The target is a bacterial acyl-CoA thioesterase.

Target sequence: MWATDAASKALGMEIEDVGPGSARVSMRVREDMVNGWDICHGGLIATLADSTFAVACNSHGGVTVASGFQIDFLEPARLGDVLVAEAREVVLRGRSGIYDVTVRRGDTVIAEFRGRSRTVKETS

Starting binder: SLEEEIEIIRILMAQAEVRKQMIEEVIREDAEDPEDYERIARLVRKYFRAVEEELQERLEELESQ

Modelled complex:
Amino acid sequence: MWATDAASKALGMEIEDVGPGSARVSMRVREDMVNGWDICHGGLIATLADSTFAVACNSHGGVTVASGFQIDFLEPARLGDVLVAEAREVVLRGRSGIYDVTVRRGDTVIAEFRGRSRTVKETS
Amino acid sequence: SLEEEIEIIRILMAQAEVRKQMIEEVIREDAEDPEDYERIARLVRKYFRAVEEELQERLEELESQ
């Protein structure tokens, strides 16, 4: 599923670019996303990465679903940070794909995400 | 076919739920206390509810044909 107006407004996500097997999405860290130390919760970072993965794996015109993903958090994100998630296709073999998403604040890598995909309907 | 399009929408709706559940586990591992968990889970659920509502609207359009 691509990002919708309502879904984008819920978390303030903006699609910046979409290419073949790739996507870039940004999100500003809001006050309702942080703990008492103004550190962004991993769940919101994971949602950003997952949404970016979904856009990228569906960029080829078919219908592709997630079969699983994992995320590693490397550095904290803080209130007011603008996070940029960039998804790239690592491999596409038949109906199965692997996509990496890197989440950054500027040059700092916040998180690394790997999603596994399966195409359930190809383009006509 | 119309039937294939409807099936795909239902698959995407089921996938939104799976994605939400996986992210809820990330929140559970990260949250410091139950209030923190509920606050963040509510935001994530709102996001996935919006995704599911758009899919439901699409499904209703197809079924009205």

Every structure and binding change here is predicted by a computational model, not measured.

What does Q15F+L55M do to the starting binder? Its Gln15 rests against the target's Val65 and hydrogen-bonds to the Ala66 backbone, while its Leu55 makes no lasting contact.

Prediction: Binding is essentially unchanged in the model, so the starting binder remains the working design. Phe15 touches target Val65 and Ser67 but loses the hydrogen bond, and Met55 reaches target Met1. The gains may simply offset the loss.

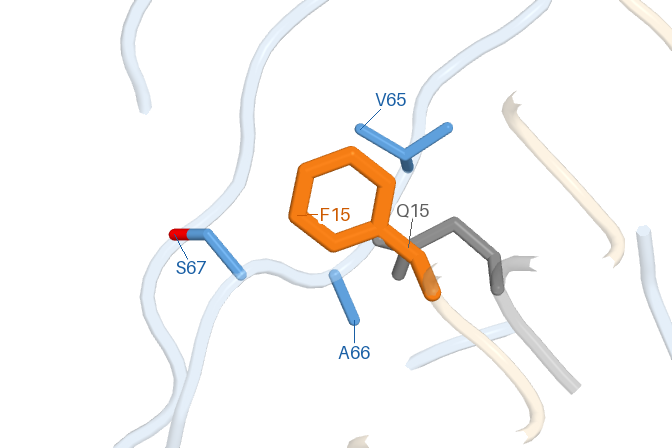
Q15F beside target Val65, Ala66 and Ser67, with the old side chain gray, the new one orange and target residues blue. These views use one predicted model apiece and draw its polar contacts as dashes; the discussion ignores those that don't recur across predictions.

How does L43V+E54R fare? Binder Leu43 nestles against target Asp32, Met33 and Leu44, and binder Glu54 touches target Thr4.

Prediction: The predicted effect is neutral, and the mutant is not kept. The shorter Val43 retains only Asp32, and Arg54 has no stable partner. Small gains elsewhere, including at target His41, may compensate.

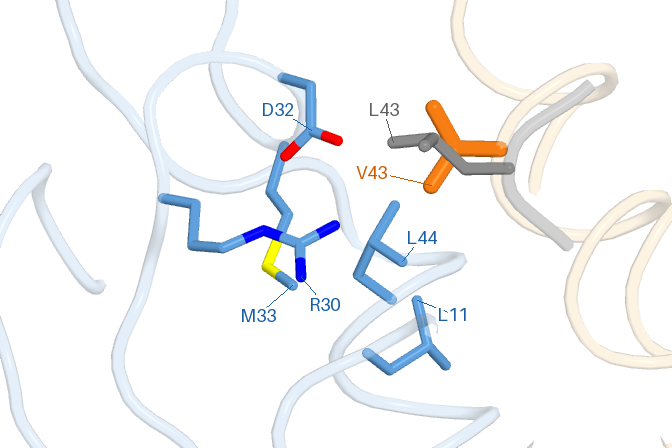
L43V near target Asp32, Met33 and Leu44.

What about I8L+E54I? Ile8, in the binder's first helix, contacts target Val63 and Lys121. Glu54, in its second, meets target Thr4.

Prediction: This pair is expected to hurt and is dropped. Leu8 trades Val63 for target Val120, and Ile54 loses Thr4. The previous mutant tolerated losing Thr4, so the reshaped side chain at position 8 is a plausible suspect.

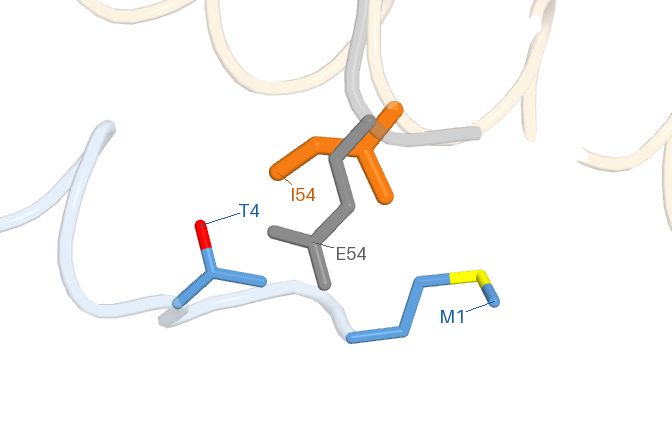
E54I with target Met1 and Thr4.

What happens with Q15Y+R39N? Binder Gln15 hydrogen-bonds to the target backbone at Ala66, and binder Arg39 does so at Asp32 and Val34.

Prediction: The mutant is less likely to bind, by the model, and is set aside. Tyr15 preserves its backbone bond, but Asn39 falls out of contact. Asparagine is probably too short to reach the carbonyls that arginine serves.

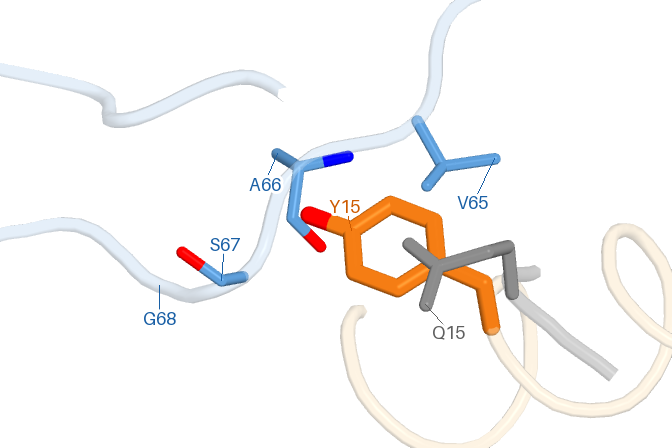
Q15Y alongside target Val65, Ala66, Ser67 and Gly68.

Does V18Q+D36E make a difference? Binder Val18 has no regular target partner, while binder Asp36 hydrogen-bonds to target His41.

Prediction: The pair is predicted to improve binding, and both replacements enter the working design. Glu36 keeps the bond and also lies against His41, perhaps thanks to its extra methylene. Gln18 stays off the interface, though it could contribute by suiting a helix better than valine.

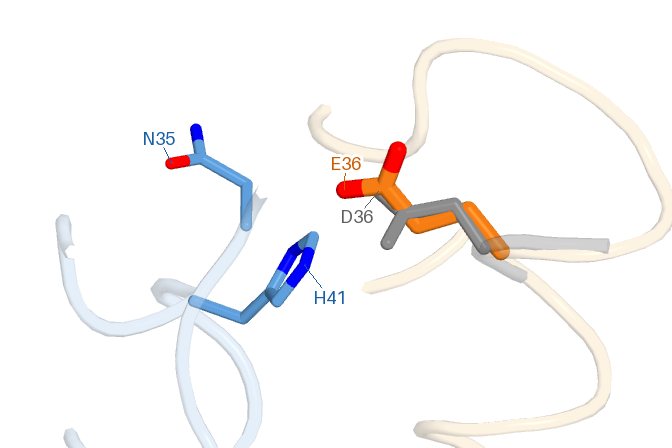
D36E next to target Asn35 and His41.

Where does R19N+E36H lead? Binder Arg19 forms a salt bridge with target Asp50, and the new Glu36 engages target His41.

Prediction: The predicted effect is strongly negative, and the working design stands. Asn19 only grazes Asp50. His36 still touches His41 but bonds to the target's Val34 backbone instead, while binder Asp30 and Arg39 each lose a backbone bond. The broken salt bridge and disturbed polar network probably share the blame.

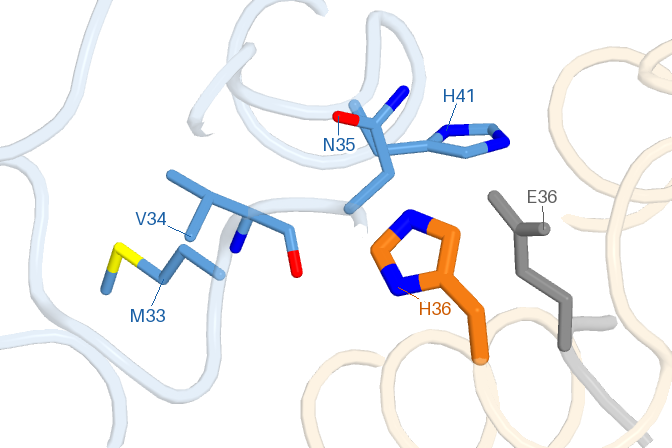
E36H among target Met33, Val34, Asn35 and His41.

How does the model treat I23V+E54K? Binder Ile23 sits among target Gly43, Ala46, Thr47, Asp50 and Phe69, whereas binder Glu54 now just brushes target Met1.

Prediction: These replacements are expected to hurt, so neither stays. Lys54 reaches target Thr4, but Val23 holds only Gly43 and Phe69. Removing a methyl group seems to leave this site underfilled.

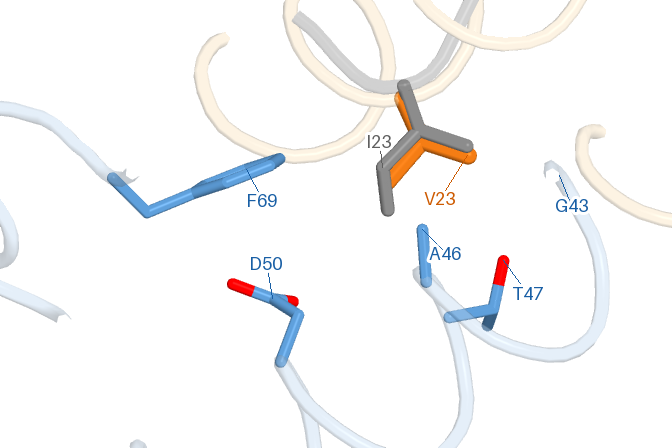
I23V with target Gly43, Ala46, Thr47, Asp50 and Phe69.

What comes of I8V+R19A? Binder Ile8 leans on target Val63 and Lys121, and binder Arg19 pairs with target Asp50.

Prediction: By the model, binding becomes less likely, and the mutant is discarded. Val8 keeps the same partners, but Ala19 cannot form a salt bridge, and binder Glu36 loses its bond to target His41. The missing charge pair is again a likely cause.

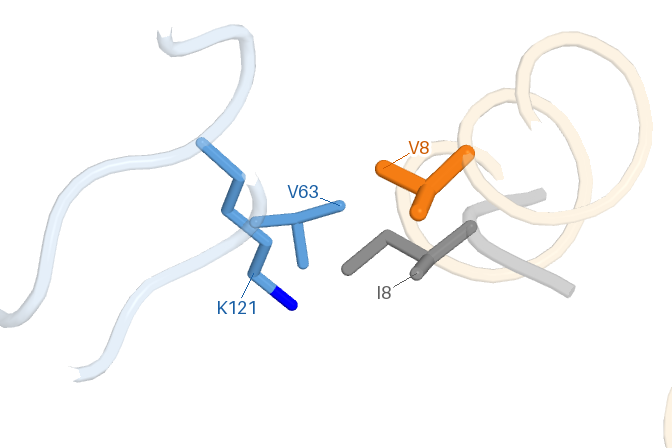
I8V beside target Val63 and Lys121.

And I23Y+E32Q? Binder Ile23 occupies the site between the target's Gly43-to-Asp50 stretch and Phe69, while Glu32 sits in a binder loop without a settled contact.

Prediction: The pair is predicted to impair binding severely and is left behind. Tyr23 hydrogen-bonds to Asp50 but gives up target Gly43 and Thr47, and binder Val26 loses target Phe73. Gln32 merely skims target Trp37. The aromatic ring is probably too bulky to sit as isoleucine does.

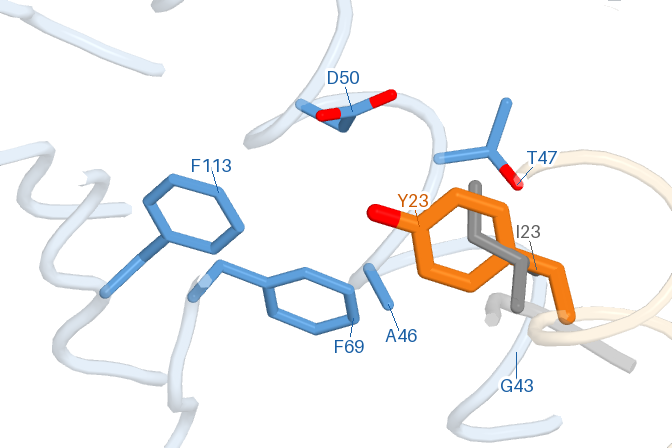
I23Y amid target Gly43, Ala46, Thr47, Asp50 and Phe69.

What follows from V26I+V51I? Binder Val26 contacts target Ala46, Phe69 and Phe73, and binder Val51 scarcely reaches target Ala7.

Prediction: The predicted effect is positive, making this the working design. Ile26 keeps both phenylalanines, though not Ala46, and Ile51 settles against Ala7. A little more hydrophobic bulk may tighten the fit, but neither replacement can be credited alone.

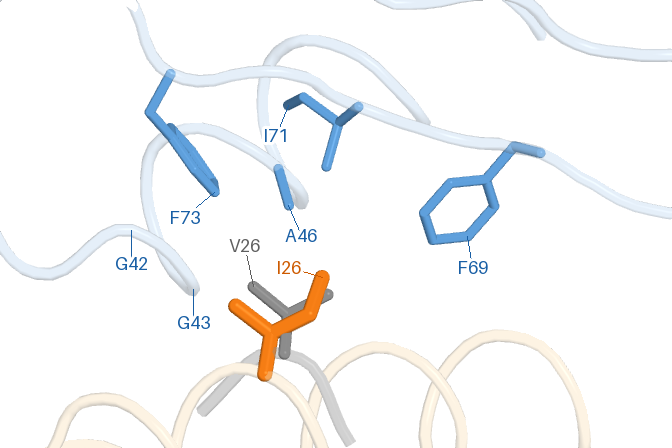
V26I near target Ala46, Phe69 and Phe73.

How does E32D+L43N compare? Binder Glu32 lightly brushes target Trp37, and binder Leu43 lies against target Asp32, Met33 and Leu44.

Prediction: The mutant is less likely to bind, by the model, and is not adopted. Asp32 of the binder has no lasting partner. Asn43 hydrogen-bonds to the target's Arg30 and Asp32 backbone, while binder Arg39 loses its bond to that backbone. A polar group may suit this partly greasy patch poorly and compete with Arg39.

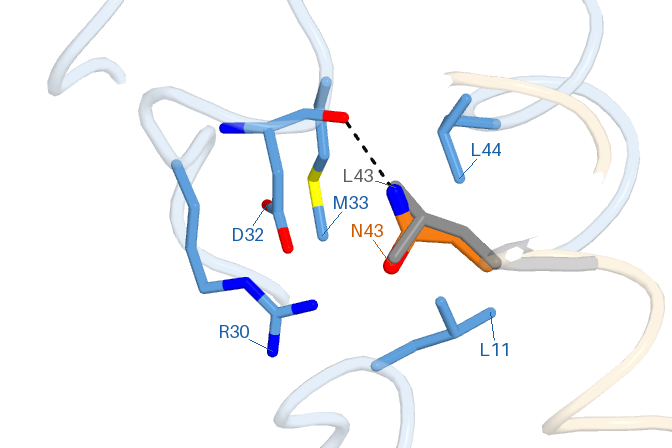
L43N with target Arg30, Asp32, Met33 and Leu44.

What is the effect of E36D+Y47R? Binder Glu36 holds target His41. Binder Tyr47 covers target Ala7, Leu11, Met13 and Thr47 and hydrogen-bonds to Ser51.

Prediction: Together they are expected to hurt, and both are dropped. Asp36 hardly meets His41. Arg47 keeps the Ser51 bond and adds a salt bridge to target Asp50, but leaves Leu11, Met13 and Thr47. The new charge pair apparently cannot repay the losses at both positions.

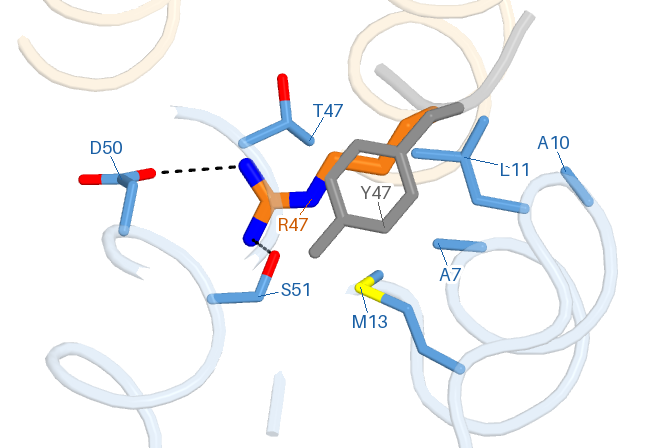
Y47R among target Ala7, Leu11, Met13, Asp50 and Ser51.

What does I26L+L43I change? Binder Ile26 touches target Phe69 and Phe73, and binder Leu43 touches target Asp32, Met33 and Leu44.

Prediction: Swapping these isomers is predicted to impair binding, so the working design stays. Leu26 loses both aromatic partners, and Ile43 exchanges Met33 for target Leu11. With size unchanged, the position of the side-chain branch seems to matter.

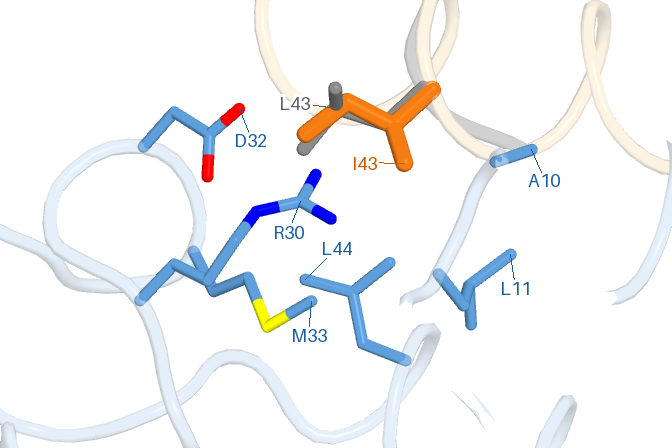
L43I beside target Leu11, Asp32, Met33 and Leu44.

How about I23V+R39I? Binder Ile23 currently contacts target Gly43, Ala46 and Thr47, and binder Arg39 bonds to the target backbone at Asp32 and Val34.

Prediction: The predicted effect is negative, and neither is retained. Val23 keeps only Gly43, while Ile39 just grazes Asp32 and has no side-chain hydrogen-bond donor. Both losses echo earlier mutants, and either could be responsible.

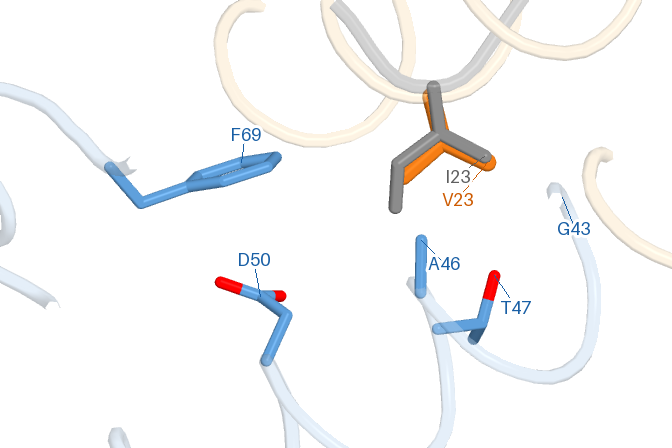
I23V facing target Gly43, Ala46 and Thr47.

What does Q15W+M22A bring? Binder Gln15 lies along target Val65 and Ala66, and binder Met22 meets target Phe69.

Prediction: This mutant is more likely to bind, by the model, and becomes the working design. Trp15 keeps both partners and extends to target Ala54, while Ala22 still touches Phe69. Binder Ile9 and Arg19 add contact with target Met1 and Asp50, respectively. The broad indole may bury more hydrophobic surface, although its share cannot be separated from Ala22's.

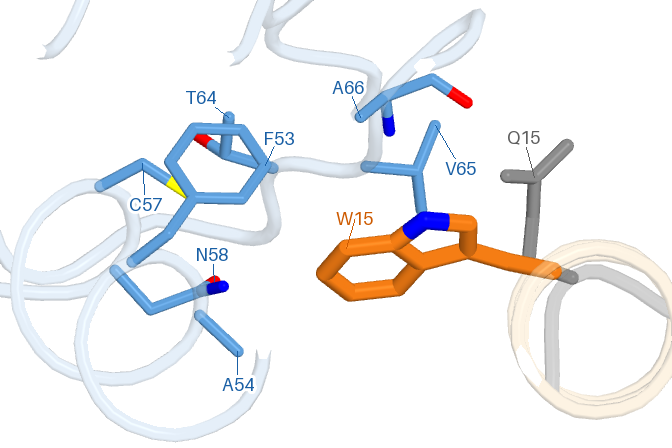
Q15W near target Ala54, Val65 and Ala66.

How does I23E+E36H play out? Binder Ile23 rests on target Gly43, Ala46, Thr47 and Phe69, and binder Glu36 hydrogen-bonds to target His41.

Prediction: The pair is expected to hurt badly and is discarded. Glu23 bonds to Thr47 but brings its negative charge close to target Asp50, while His36 disengages. Charge repulsion, compounded by the loss of His41, is the likely explanation.

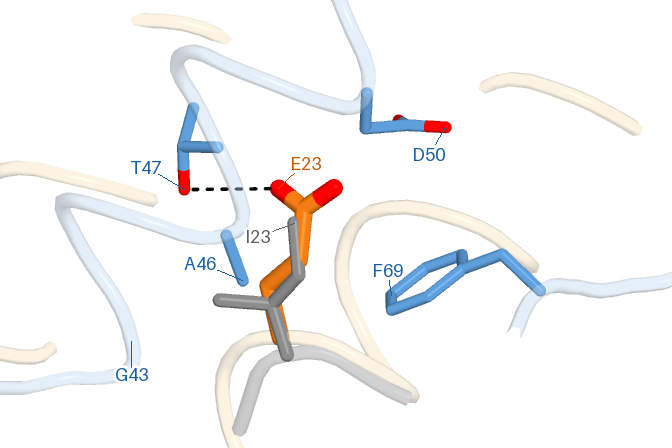
I23E with target Ala46, Thr47, Asp50 and Phe69.

What results from I26H+I40L? Binder Ile26 contacts target Gly42, Phe69 and Phe73, and binder Ile40 contacts target Met33, His41 and Leu44.

Prediction: The replacements are predicted to impair binding and are not kept. His26 retains only Phe69, and Leu40 loses Leu44. Isoleucine's shape may fit both sites better.

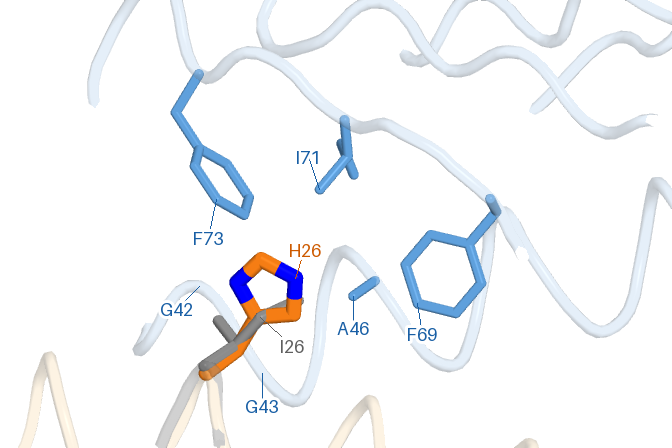
I26H beside target Gly42, Phe69 and Phe73.

The best design overall carries Q15W+V18Q+M22A+V26I+D36E+V51I. By the model it is far more likely to bind than the starting binder, and its interface is predicted with confidence.

Final sequence: SLEEEIEIIRILMAWAEQRKQAIEEIIREDAEDPEEYERIARLVRKYFRAIEEELQERLEELESQ

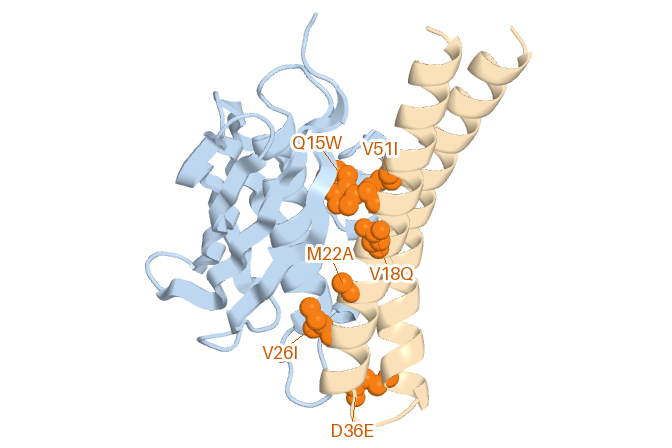
The final complex, with the target pale blue, the binder pale orange and side chains that differ from the start as orange spheres.

So what does this target want? Replacements came in pairs, so single-position preferences are inferences. On the binder's first helix, the predictions favor Ile23 against target Gly43, Ala46, Thr47 and Phe69, and Ile26 against target Phe69 and Phe73. They also favor a positive Arg19 opposite target Asp50, and a broad Trp15 over target Ala54, Val65 and Ala66, accompanied by a small alanine at binder position 22.

Target His41 is met by two acidic binder residues, Asp30 and Glu36. Further along the second helix, the predictions favor a long Arg39 bonding to the target backbone, hydrophobic Ile40 and Leu43 over target Met33 and Leu44, and Ile51 beside target Ala7. Binder Tyr47 combines ring packing with a hydrogen bond to target Ser51.

The predictions argue against a smaller, aromatic or acidic residue at binder position 23, leucine or histidine at 26, and shortening either interface arginine. They also caution against trading a snug hydrophobic fit for a new hydrogen bond or salt bridge.